The starting design was an antibody Fv modelled against a rubrerythrin diiron-binding domain-containing protein from unclassified Planctomycetota.

Target sequence: MKDFQVNSSKENDLKILEQALSLEIEAIKRYHEQHDIVKDPEIHTLLEGLHRNEVDHEKIIREHILRLIGSGSDKIGDK

Starting design: VH: QVQLVQSGAEVKKPGASVKVSCKASGYTGPLAADHWVRQAPGQGLEWMGYIVPILDYTKYNEKFRGKATMTSDTSASTAYMELSSLRSDDTAVYYCARSQLSKLVLKYWGQGTTVTVSS VL: DIVMTQSPSTLSASVGDRVTITCKASQDIDDYLAWYQQKPGKAPKLLISDASTLQSGVPSRFSGSGSGTEFTLTISSLQPDDFATYFCQQYAALPLTFGQGTKLEIK

A model of the two together, with the target as the first chain:
């Protein structure tokens, strides 16, 4: 696989994904911290669900970033 | 403010290996890329590759594949570059530098680590 | 690989002179070009990104221009602090590549 040439469209897309990833990381941290201090079992369950959703979102964003920098259909780590 | 501090100078014999560290302080966002750049005595700059710690993703300049191994320890905010099977022509200053992944402009630089390979 | 060729390799000039350093890319790199200054024993310092965008803290006597395959770095009135080696770098494609450098010496 040859290296992927950077261009202006990828720069903007990567900037957008970087901003999205930052928001997901912050949300994951927030739900984790709140989960540790909540006592109501129903709110505890809610925060677990929210945390899981944001973890899933973070994974999806990571996959798209890796696709853009790794030449499309290649798996993570393929060079 | 971002600072990159590298490990100290190394003197090695041919055939040995060396591992250079680059500790970052300050925040550059979740998609920081840590680059390694070589400068042989009296010569220009050569890009060796980068690592994106949060993605556990590395990209090598093919010239250095098999010679250089880049890793990171996110909990220590430290990137590493190991050179194997050292030869005298590996004598150089090795810089770490940091960019955003979206724009590979080397805005922040470590002070450099001199690796001298001599018999 | 994209080859970056700088000219001249060495430039002698006096304080107060206007100098121009040229960088030529082997293929179209749009404006994905950076300029660095390096003093002996020191790491390079980023001066300009995107061919013409001056970095914060860099004196306004430095300017960059060009797009495509030809680029220039201009210092409008040389100061003693400007005697150094200058490198261009393309970031349009991997591997990242640098020009061979231009050493700016005092006349």
């Amino acid at each position: 696989m040859k290296d992927f040439q950077v261009n202006s469209s990828k720069e903007n897309d990567l900037k957008i994904l970087e901003q999205a990833l930052s928001l997901e990381i912050e949300a994951i941290k927030r739900y984790h911290e709140q989960h540790d201090i909540v006592k109501d079992p129903e709110i505890h369950t809610l925060l677990e669900g929210l945390h899981r959703n944001e973890v899933d979102h973070e994974k999806i964003i990571r996959e798209h970033i890796l696709r853009l920098i790794g030449s499309g259909s290649d798996k993570i780590g393929d060079k | 403010q971002v600072q990159l501090v590298q490990s100290g100078a190394e003197v090695k014999k041919p055939g040995a290996s060396v591992k250079v560290s680059c500790k970052a302080s300050g925040y550059t966002g979740p998609l920081a890329a840590d680059h390694w750049v070589r400068q042989a005595p009296g010569q220009g700059l050569e890009w060796m590759g980068y690592i994106v710690p949060i993605l556990d993703y590395t990209k090598y300049n093919e010239k250095f594949r098999g010679k250089a191994t880049m890793t990171s320890d996110t909990s220590a905010s430290t990137a590493y570059m190991e050179l194997s099977s050292l030869r005298s022509d590996d004598t150089a200053v090795y810089y770490c530098a940091r960019s955003q992944l979206s724009k590979l402009v080397l805005k922040y630089w470590g002070q450099g680590t001199t690796v001298t390979v001599s018999s | 690989d994209i080859v970056m060729t700088q000219s001249p390799s060495t430039l002698s000039a006096s304080v107060g002179d206007r100098v121009t350093i040229t960088c030529k890319a082997s293929q179209d790199i749009d404006d994905y070009l950076a300029w660095y200054q390096q003093k002996p024993g020191k790491a390079p310092k980023l001066l300009i990104s995107d061919a013409s965008t001056l970095q914060s803290g860099v004196p306004s006597r430095f300017s960059g221009s060009g797009s495509g395959t030809e680029f220039t770095l201009t210092i409008s009135s040389l100061q003693p602090d400007d005697f150094a080696t200058y490198f261009c770098q393309q970031y349009a494609a991997l591997p990242l590549t640098f020009g061979q450098g231009t050493k700016l010496e005092i006349k």

Numbering is sequential along each chain, and residues without a VH or VL prefix belong to the target. All structures and binding effects described here were computed, not measured.

VH covered the target's helices, with CDR-H1 against Glu18, Leu21, Ser22 and Ile65, and CDR-H2 against Arg62, Leu66 and Ile69. CDR-H3 reached Leu14, Lys15 and Ile69, and VH Lys103 formed a salt bridge with Glu11. VL lay along Gln5 to Ser8.

## Variant 1

Relative to the starting design, VH p.Pro30Leu/VL p.Leu94Tyr raised predicted affinity. VH Leu30 kept proline's contacts, reached hydrophobic Leu21 and Ile25, and hydrogen-bonded to Glu18 through its backbone, plausibly using the amide hydrogen that proline lacks. The pose shifted: VL Leu94 had grazed Asp3 and Phe4, whereas VL Tyr94 lay against Asp74 and Ile76, pairing backbones with Asp74. Both substitutions were carried forward in the new parent, their separate contributions unresolved.

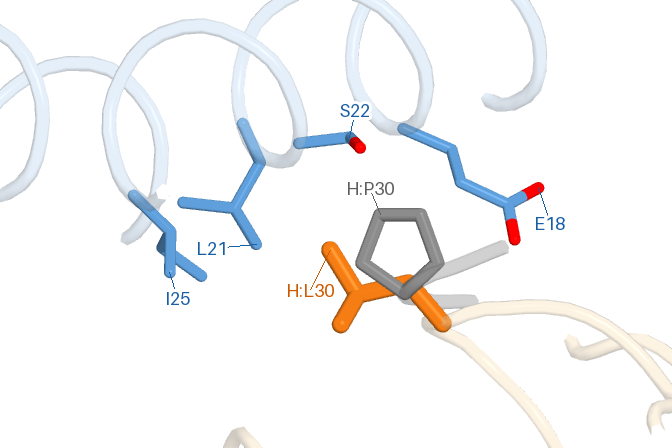
VH p.Pro30Leu beside Glu18, Leu21, Ser22 and Ile25, with the old side chain gray, the new one orange and target residues blue. These views use one predicted model apiece and draw its polar contacts as dashes; the description keeps to bonds found in a majority of the models.

## Variant 2

When examined, VL p.Ala93Leu was predicted to do little to binding. Alanine had skimmed Asp74 to Ile76, and leucine rested on Lys75, apparently gaining little from that flexible, charged neighbour. The parent was retained.

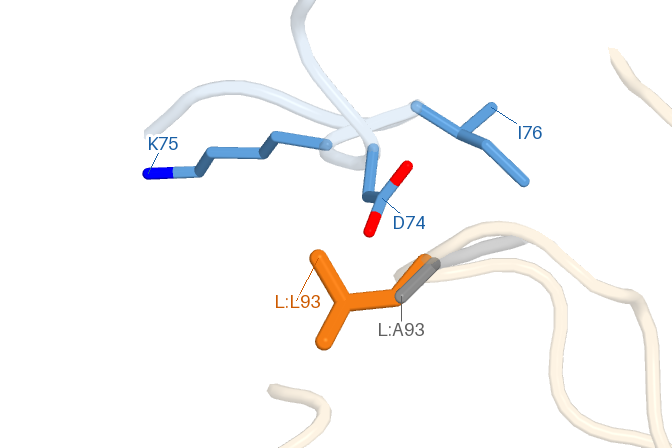
VL p.Ala93Leu beside Asp74, Lys75 and Ile76.

## Variant 3

The VH p.Tyr57Leu/VH p.Lys103His variant was dropped, with far worse predicted binding. In the parent, VH Tyr57 covered Leu66 and Ile69 while VH Lys103 paired with Glu11. The variant could not be placed reliably, so lost aromatic surface and charge remained only possible explanations.

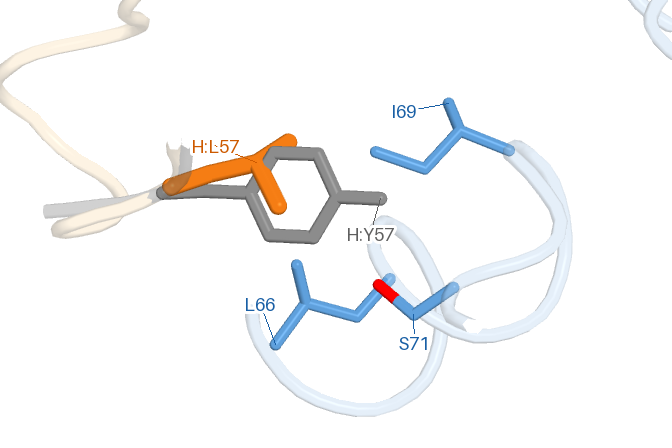
VH p.Tyr57Leu with Leu66, Ile69 and Ser71.

## Variant 4

Introduced into the parent, VH p.Leu30Ile/VH p.Gln100Asn was a predicted improvement. VH Ile30 kept the backbone bond to Glu18 and contact with Leu21 and Ser22, but left Ile25. VH Gln100 had lacked a stable partner, whereas the shorter asparagine hydrogen-bonded to Glu18. That bond may have helped, although neither substitution was tested alone. Both were carried forward.

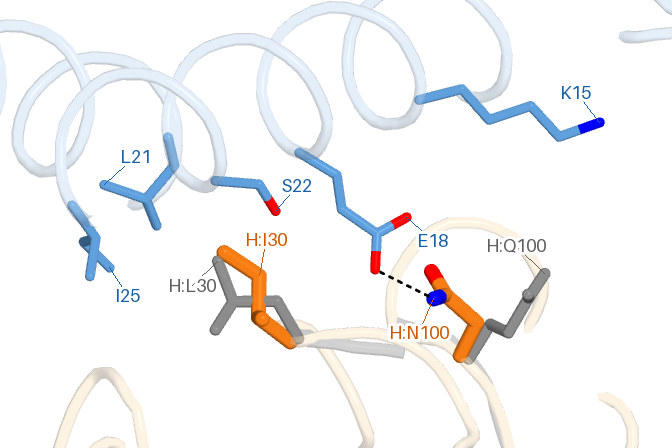
VH p.Leu30Ile/VH p.Gln100Asn with Lys15, Glu18, Leu21, Ser22 and Ile25.

## Variant 5

Under VH p.Tyr57Met/VL p.Tyr32His, computed affinity moved downward. Methionine still touched Leu66 and Ile69, but VL His32 lost tyrosine's contacts with Ser8 and Gly77, perhaps through shorter reach. VH Leu55 also left Leu66, and either substitution could have been responsible for the decline.

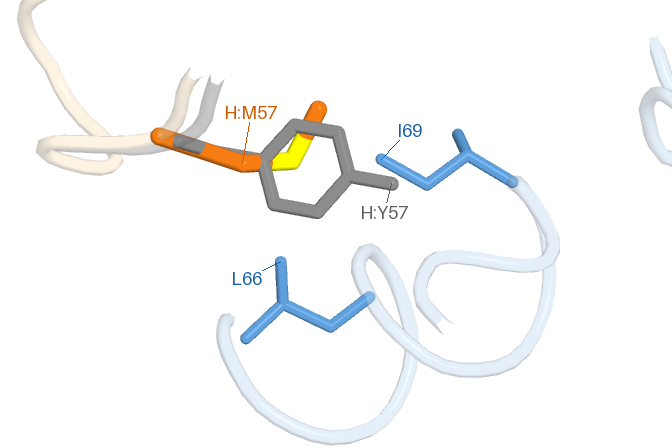
VH p.Tyr57Met beside Leu66 and Ile69.

## Variant 6

The VH p.Leu101Gly substitution compromised predicted affinity. Leucine had rested on Ile69, whereas glycine only brushed Leu14, and the bond from VH Asn100 to Glu18 disappeared. Removing the side chain probably both uncovered hydrophobic surface and loosened CDR-H3.

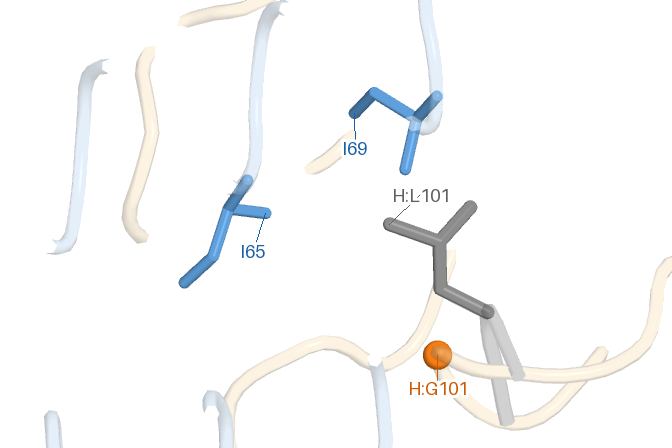
VH p.Leu101Gly beside Ile65 and Ile69.

## Variant 7

With the parent as baseline, VL p.Ala92Gln raised predicted affinity. Alanine had paired backbones with Ile76. Glutamine extended that pairing to Gly77 and also bonded to the Gly77 backbone through its side chain, while VL Tyr32 gained a bond to the Asp78 backbone. This network plausibly secured the target's C-terminal loop, and the substitution was carried forward.

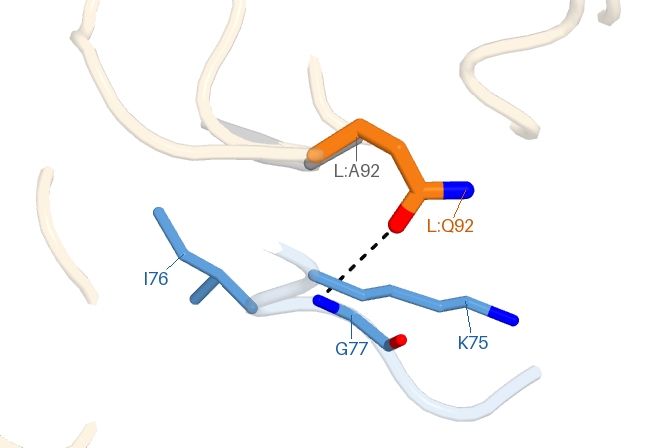
VL p.Ala92Gln beside Lys75, Ile76 and Gly77.

## Variant 8

For VH p.Ser102Arg, the prediction was reduced binding. Serine had touched Glu11; arginine instead lay along Leu14 and Lys15 and formed a salt bridge with Glu18. VH Lys103 also lost its packing against Glu11, suggesting that the new charge pair did not repay the disturbance there.

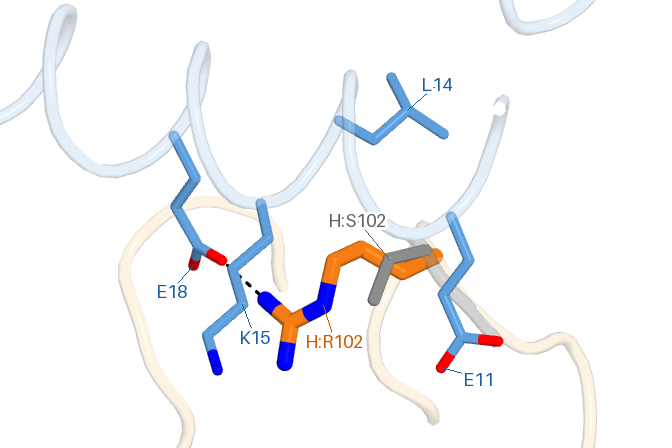
VH p.Ser102Arg with Glu11, Leu14, Lys15 and Glu18.

## Variant 9

The VH p.Lys107Glu variant brought no evident gain or loss in modelled binding. Neither residue engaged the target consistently, which probably explained why this CDR-H3 position tolerated charge reversal. The parent was retained.

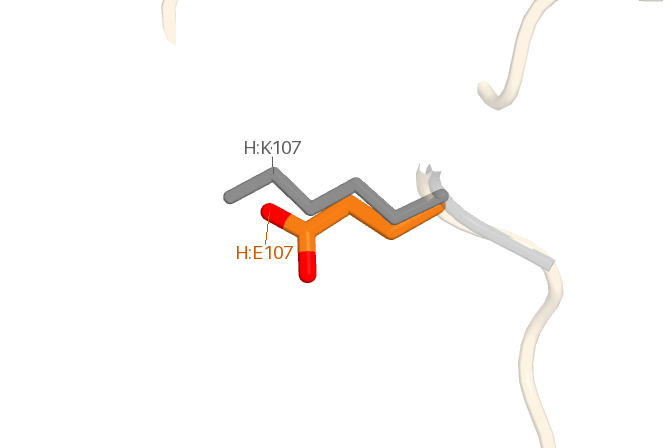
VH p.Lys107Glu, with no target residue near enough to draw.

## Variant 10

Placed in the parent, VL p.Ala93Arg was an essentially neutral change for predicted binding. Arginine leaned on Asp74 and Lys75, which alanine had only skimmed, but formed no salt bridge. It was not adopted.

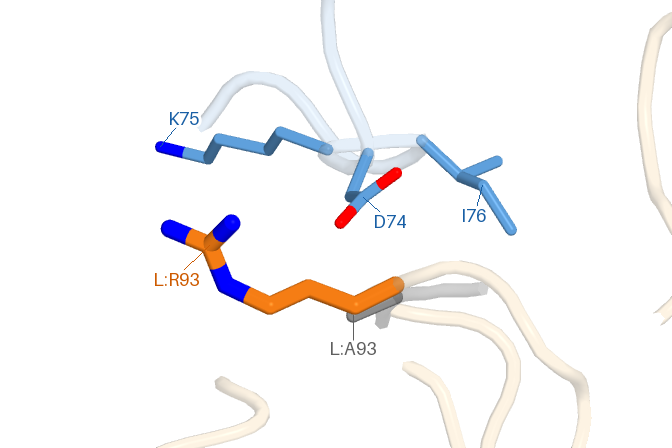
VL p.Ala93Arg beside Asp74, Lys75 and Ile76.

## Variant 11

Under VH p.Leu31Tyr/VL p.Tyr94His, predicted affinity fell sharply. VH Tyr31 made new hydrogen bonds with Glu18 and Ser22 but gave up leucine's Ile65 contact and backbone bond to Glu18. Neighbouring VH Ile30 lost its hold on Glu18, Leu21 and Ser22. VL His94 kept tyrosine's contacts and added a bond to the Ser73 backbone. Crowding of CDR-H1 was therefore a plausible cause, though not an isolated one.

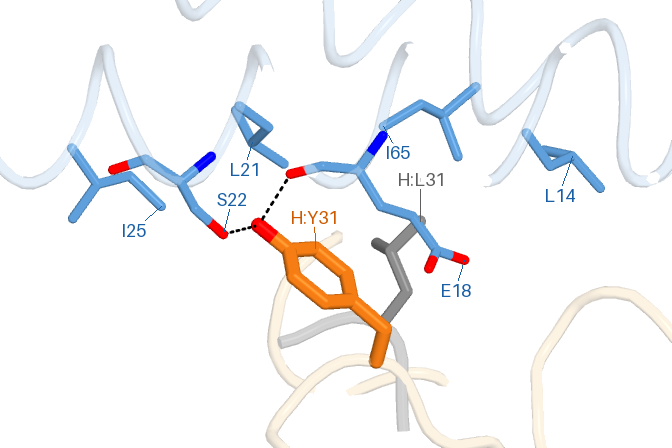
VH p.Leu31Tyr with Leu14, Glu18, Leu21, Ser22, Ile25 and Ile65.

## Variant 12

The VH p.Tyr57Trp/VL p.Tyr94Asn pair weakened computed affinity. Tryptophan kept Leu66 and Ile69 and reached Lys79, but VL Asn94 disengaged from Asp74 and Ile76. The pose shifted, and VL Asp31 lost its salt bridge with Lys79. Either substitution might have unsettled the C-terminal loop.

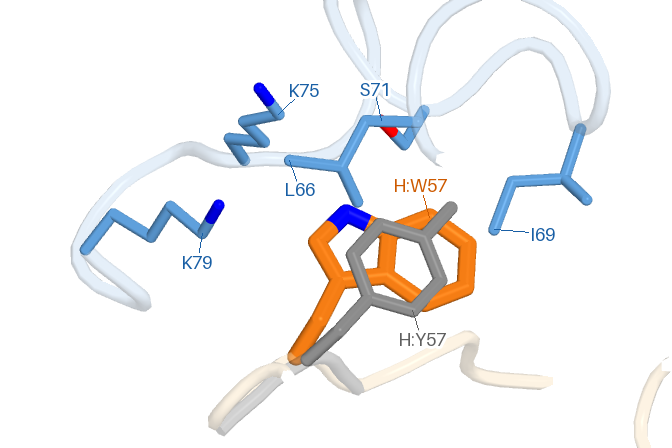
VH p.Tyr57Trp with Leu66, Ile69, Ser71, Lys75 and Lys79, the parent superposed on the new pose.

## Variant 13

Against the parent, VH p.Ile30Ser/VL p.Gln92His greatly lowered predicted affinity. Serine hydrogen-bonded to Ser22 but left Leu21, and VH positions 30, 31 and 100 all lost their bonds to Glu18. Histidine merely grazed Lys75, forfeiting the bonds to Ile76 and Gly77. Disrupting both regions together may have explained the size of the loss.

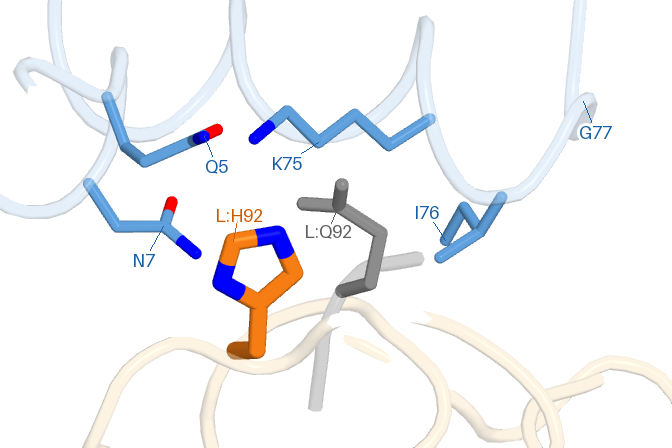
VL p.Gln92His with Gln5, Asn7, Lys75, Ile76 and Gly77.

## Variant 14

On evaluation, VL p.Asp31Ser was predicted to reduce binding. Aspartate had formed a salt bridge with Lys79, whereas uncharged serine found no lasting partner, and VL Tyr32 also lost Lys79. The negative charge probably held that terminal lysine against CDR-L1.

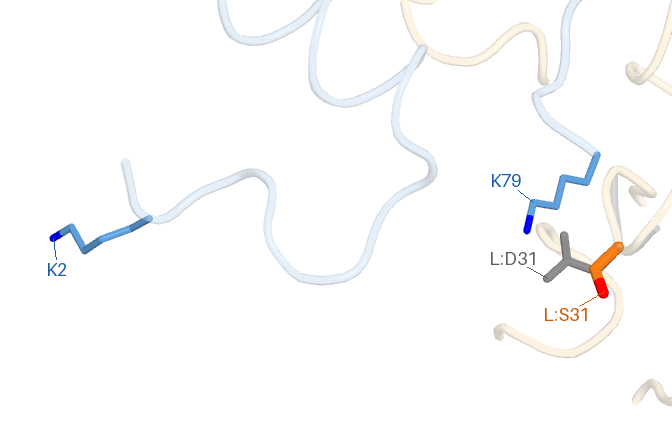
VL p.Asp31Ser with Lys2 and Lys79.

## Variant 15

The VH p.Ile54Val/VL p.Tyr94Leu variant was set aside, with worse modelled binding. Valine kept the backbone bond to Arg62 but touched Leu21 instead of Ile25. Leucine stayed paired with Asp74 but lost Ile76, and the Lys79 salt bridge disappeared. Smaller side chains may have fitted less well at either site.

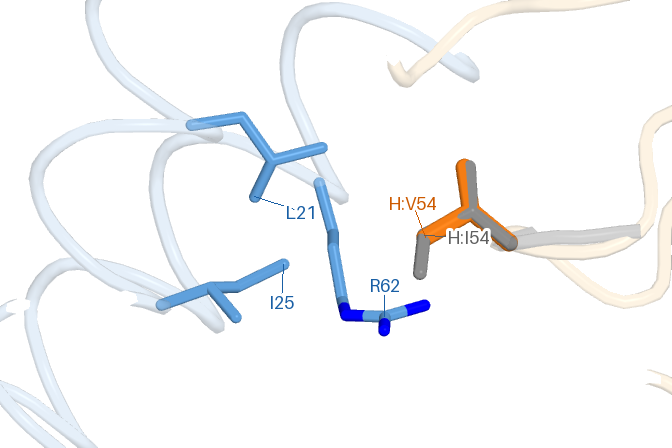
VH p.Ile54Val beside Leu21, Ile25 and Arg62.

## Variant 16

Introduced together, VL p.Asp31Thr/VL p.Gln92Leu was a setback for predicted binding. Threonine lost the Lys79 salt bridge. Leucine preserved backbone pairing with Ile76 and Gly77 but could not supply glutamine's side-chain bond. The lost charge might have sufficed, as in variant 14, leaving leucine's effect uncertain.

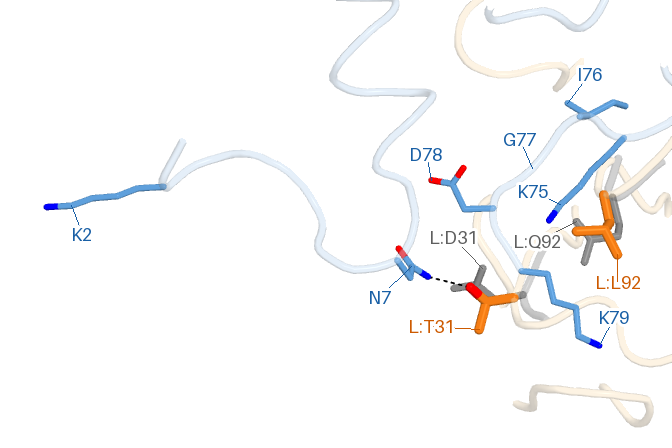
VL p.Asp31Thr/VL p.Gln92Leu with Lys2, Asn7 and Lys75 to Lys79.

## Variant 17

Under VH p.Ser102Arg/VL p.Asp31Gly, computed affinity moved steeply downward. Arginine again exchanged Glu11 for Leu14, Lys15 and Glu18, while glycine abandoned Lys79, as did VL Asp30 and VL Tyr32. Penalties like those in variants 8 and 14 appeared to accumulate.

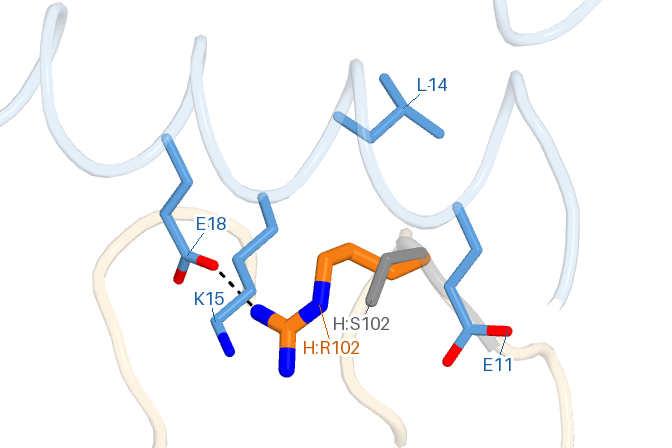
VH p.Ser102Arg beside Glu11, Leu14, Lys15 and Glu18.

## Resulting design and target preferences

Variant 7 was the best design overall: VH: QVQLVQSGAEVKKPGASVKVSCKASGYTGILAADHWVRQAPGQGLEWMGYIVPILDYTKYNEKFRGKATMTSDTSASTAYMELSSLRSDDTAVYYCARSNLSKLVLKYWGQGTTVTVSS VL: DIVMTQSPSTLSASVGDRVTITCKASQDIDDYLAWYQQKPGKAPKLLISDASTLQSGVPSRFSGSGSGTEFTLTISSLQPDDFATYFCQQYQAYPLTFGQGTKLEIK

It differed from the start by VH p.Pro30Ile/VH p.Gln100Asn/VL p.Ala92Gln/VL p.Leu94Tyr. Its predicted binding was far better than that of the starting design, and its interface was modelled with moderate confidence.

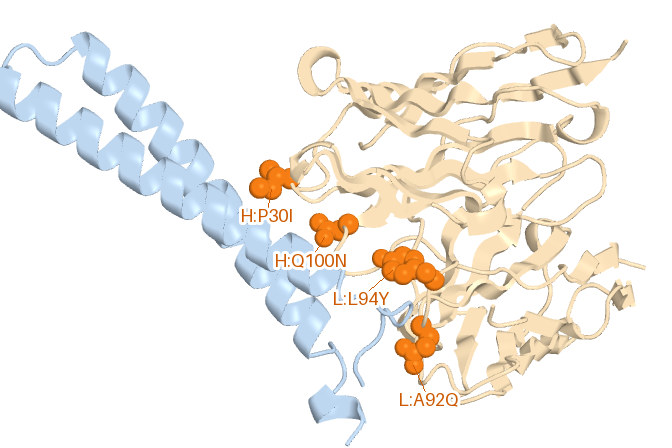
The final complex, with the target pale blue, the binder pale orange and side chains differing from the start as orange spheres.

On the helices, the predictions favored hydrophobic cover of Leu21, Ile25, Ile65, Leu66 and Ile69, supplied by aliphatic residues at VH 30, 31, 54, 55 and 101 and tyrosine at VH 57. Polar contacts bordered this patch: the CDR-H1 backbone and VH Asn100 bonded to Glu18, while small VH Ser102 and positive VH Lys103 met Glu11. On the C-terminal loop, they favored an acidic VL 31 for Lys79, glutamine at VL 92 for the target backbone, and tyrosines at VL 32 and 94. Single substitutions supported the preferences at VH 101, VH 102, VL 31 and VL 92; the rest depended on paired changes or contacts alone.

The predictions disfavored glycine at VH 101, arginine at VH 102, loss of charge at VL 31 and, less certainly, a bulky ring at VH 31. Larger residues at VL 93 and charge reversal at VH 107 offered no evident benefit.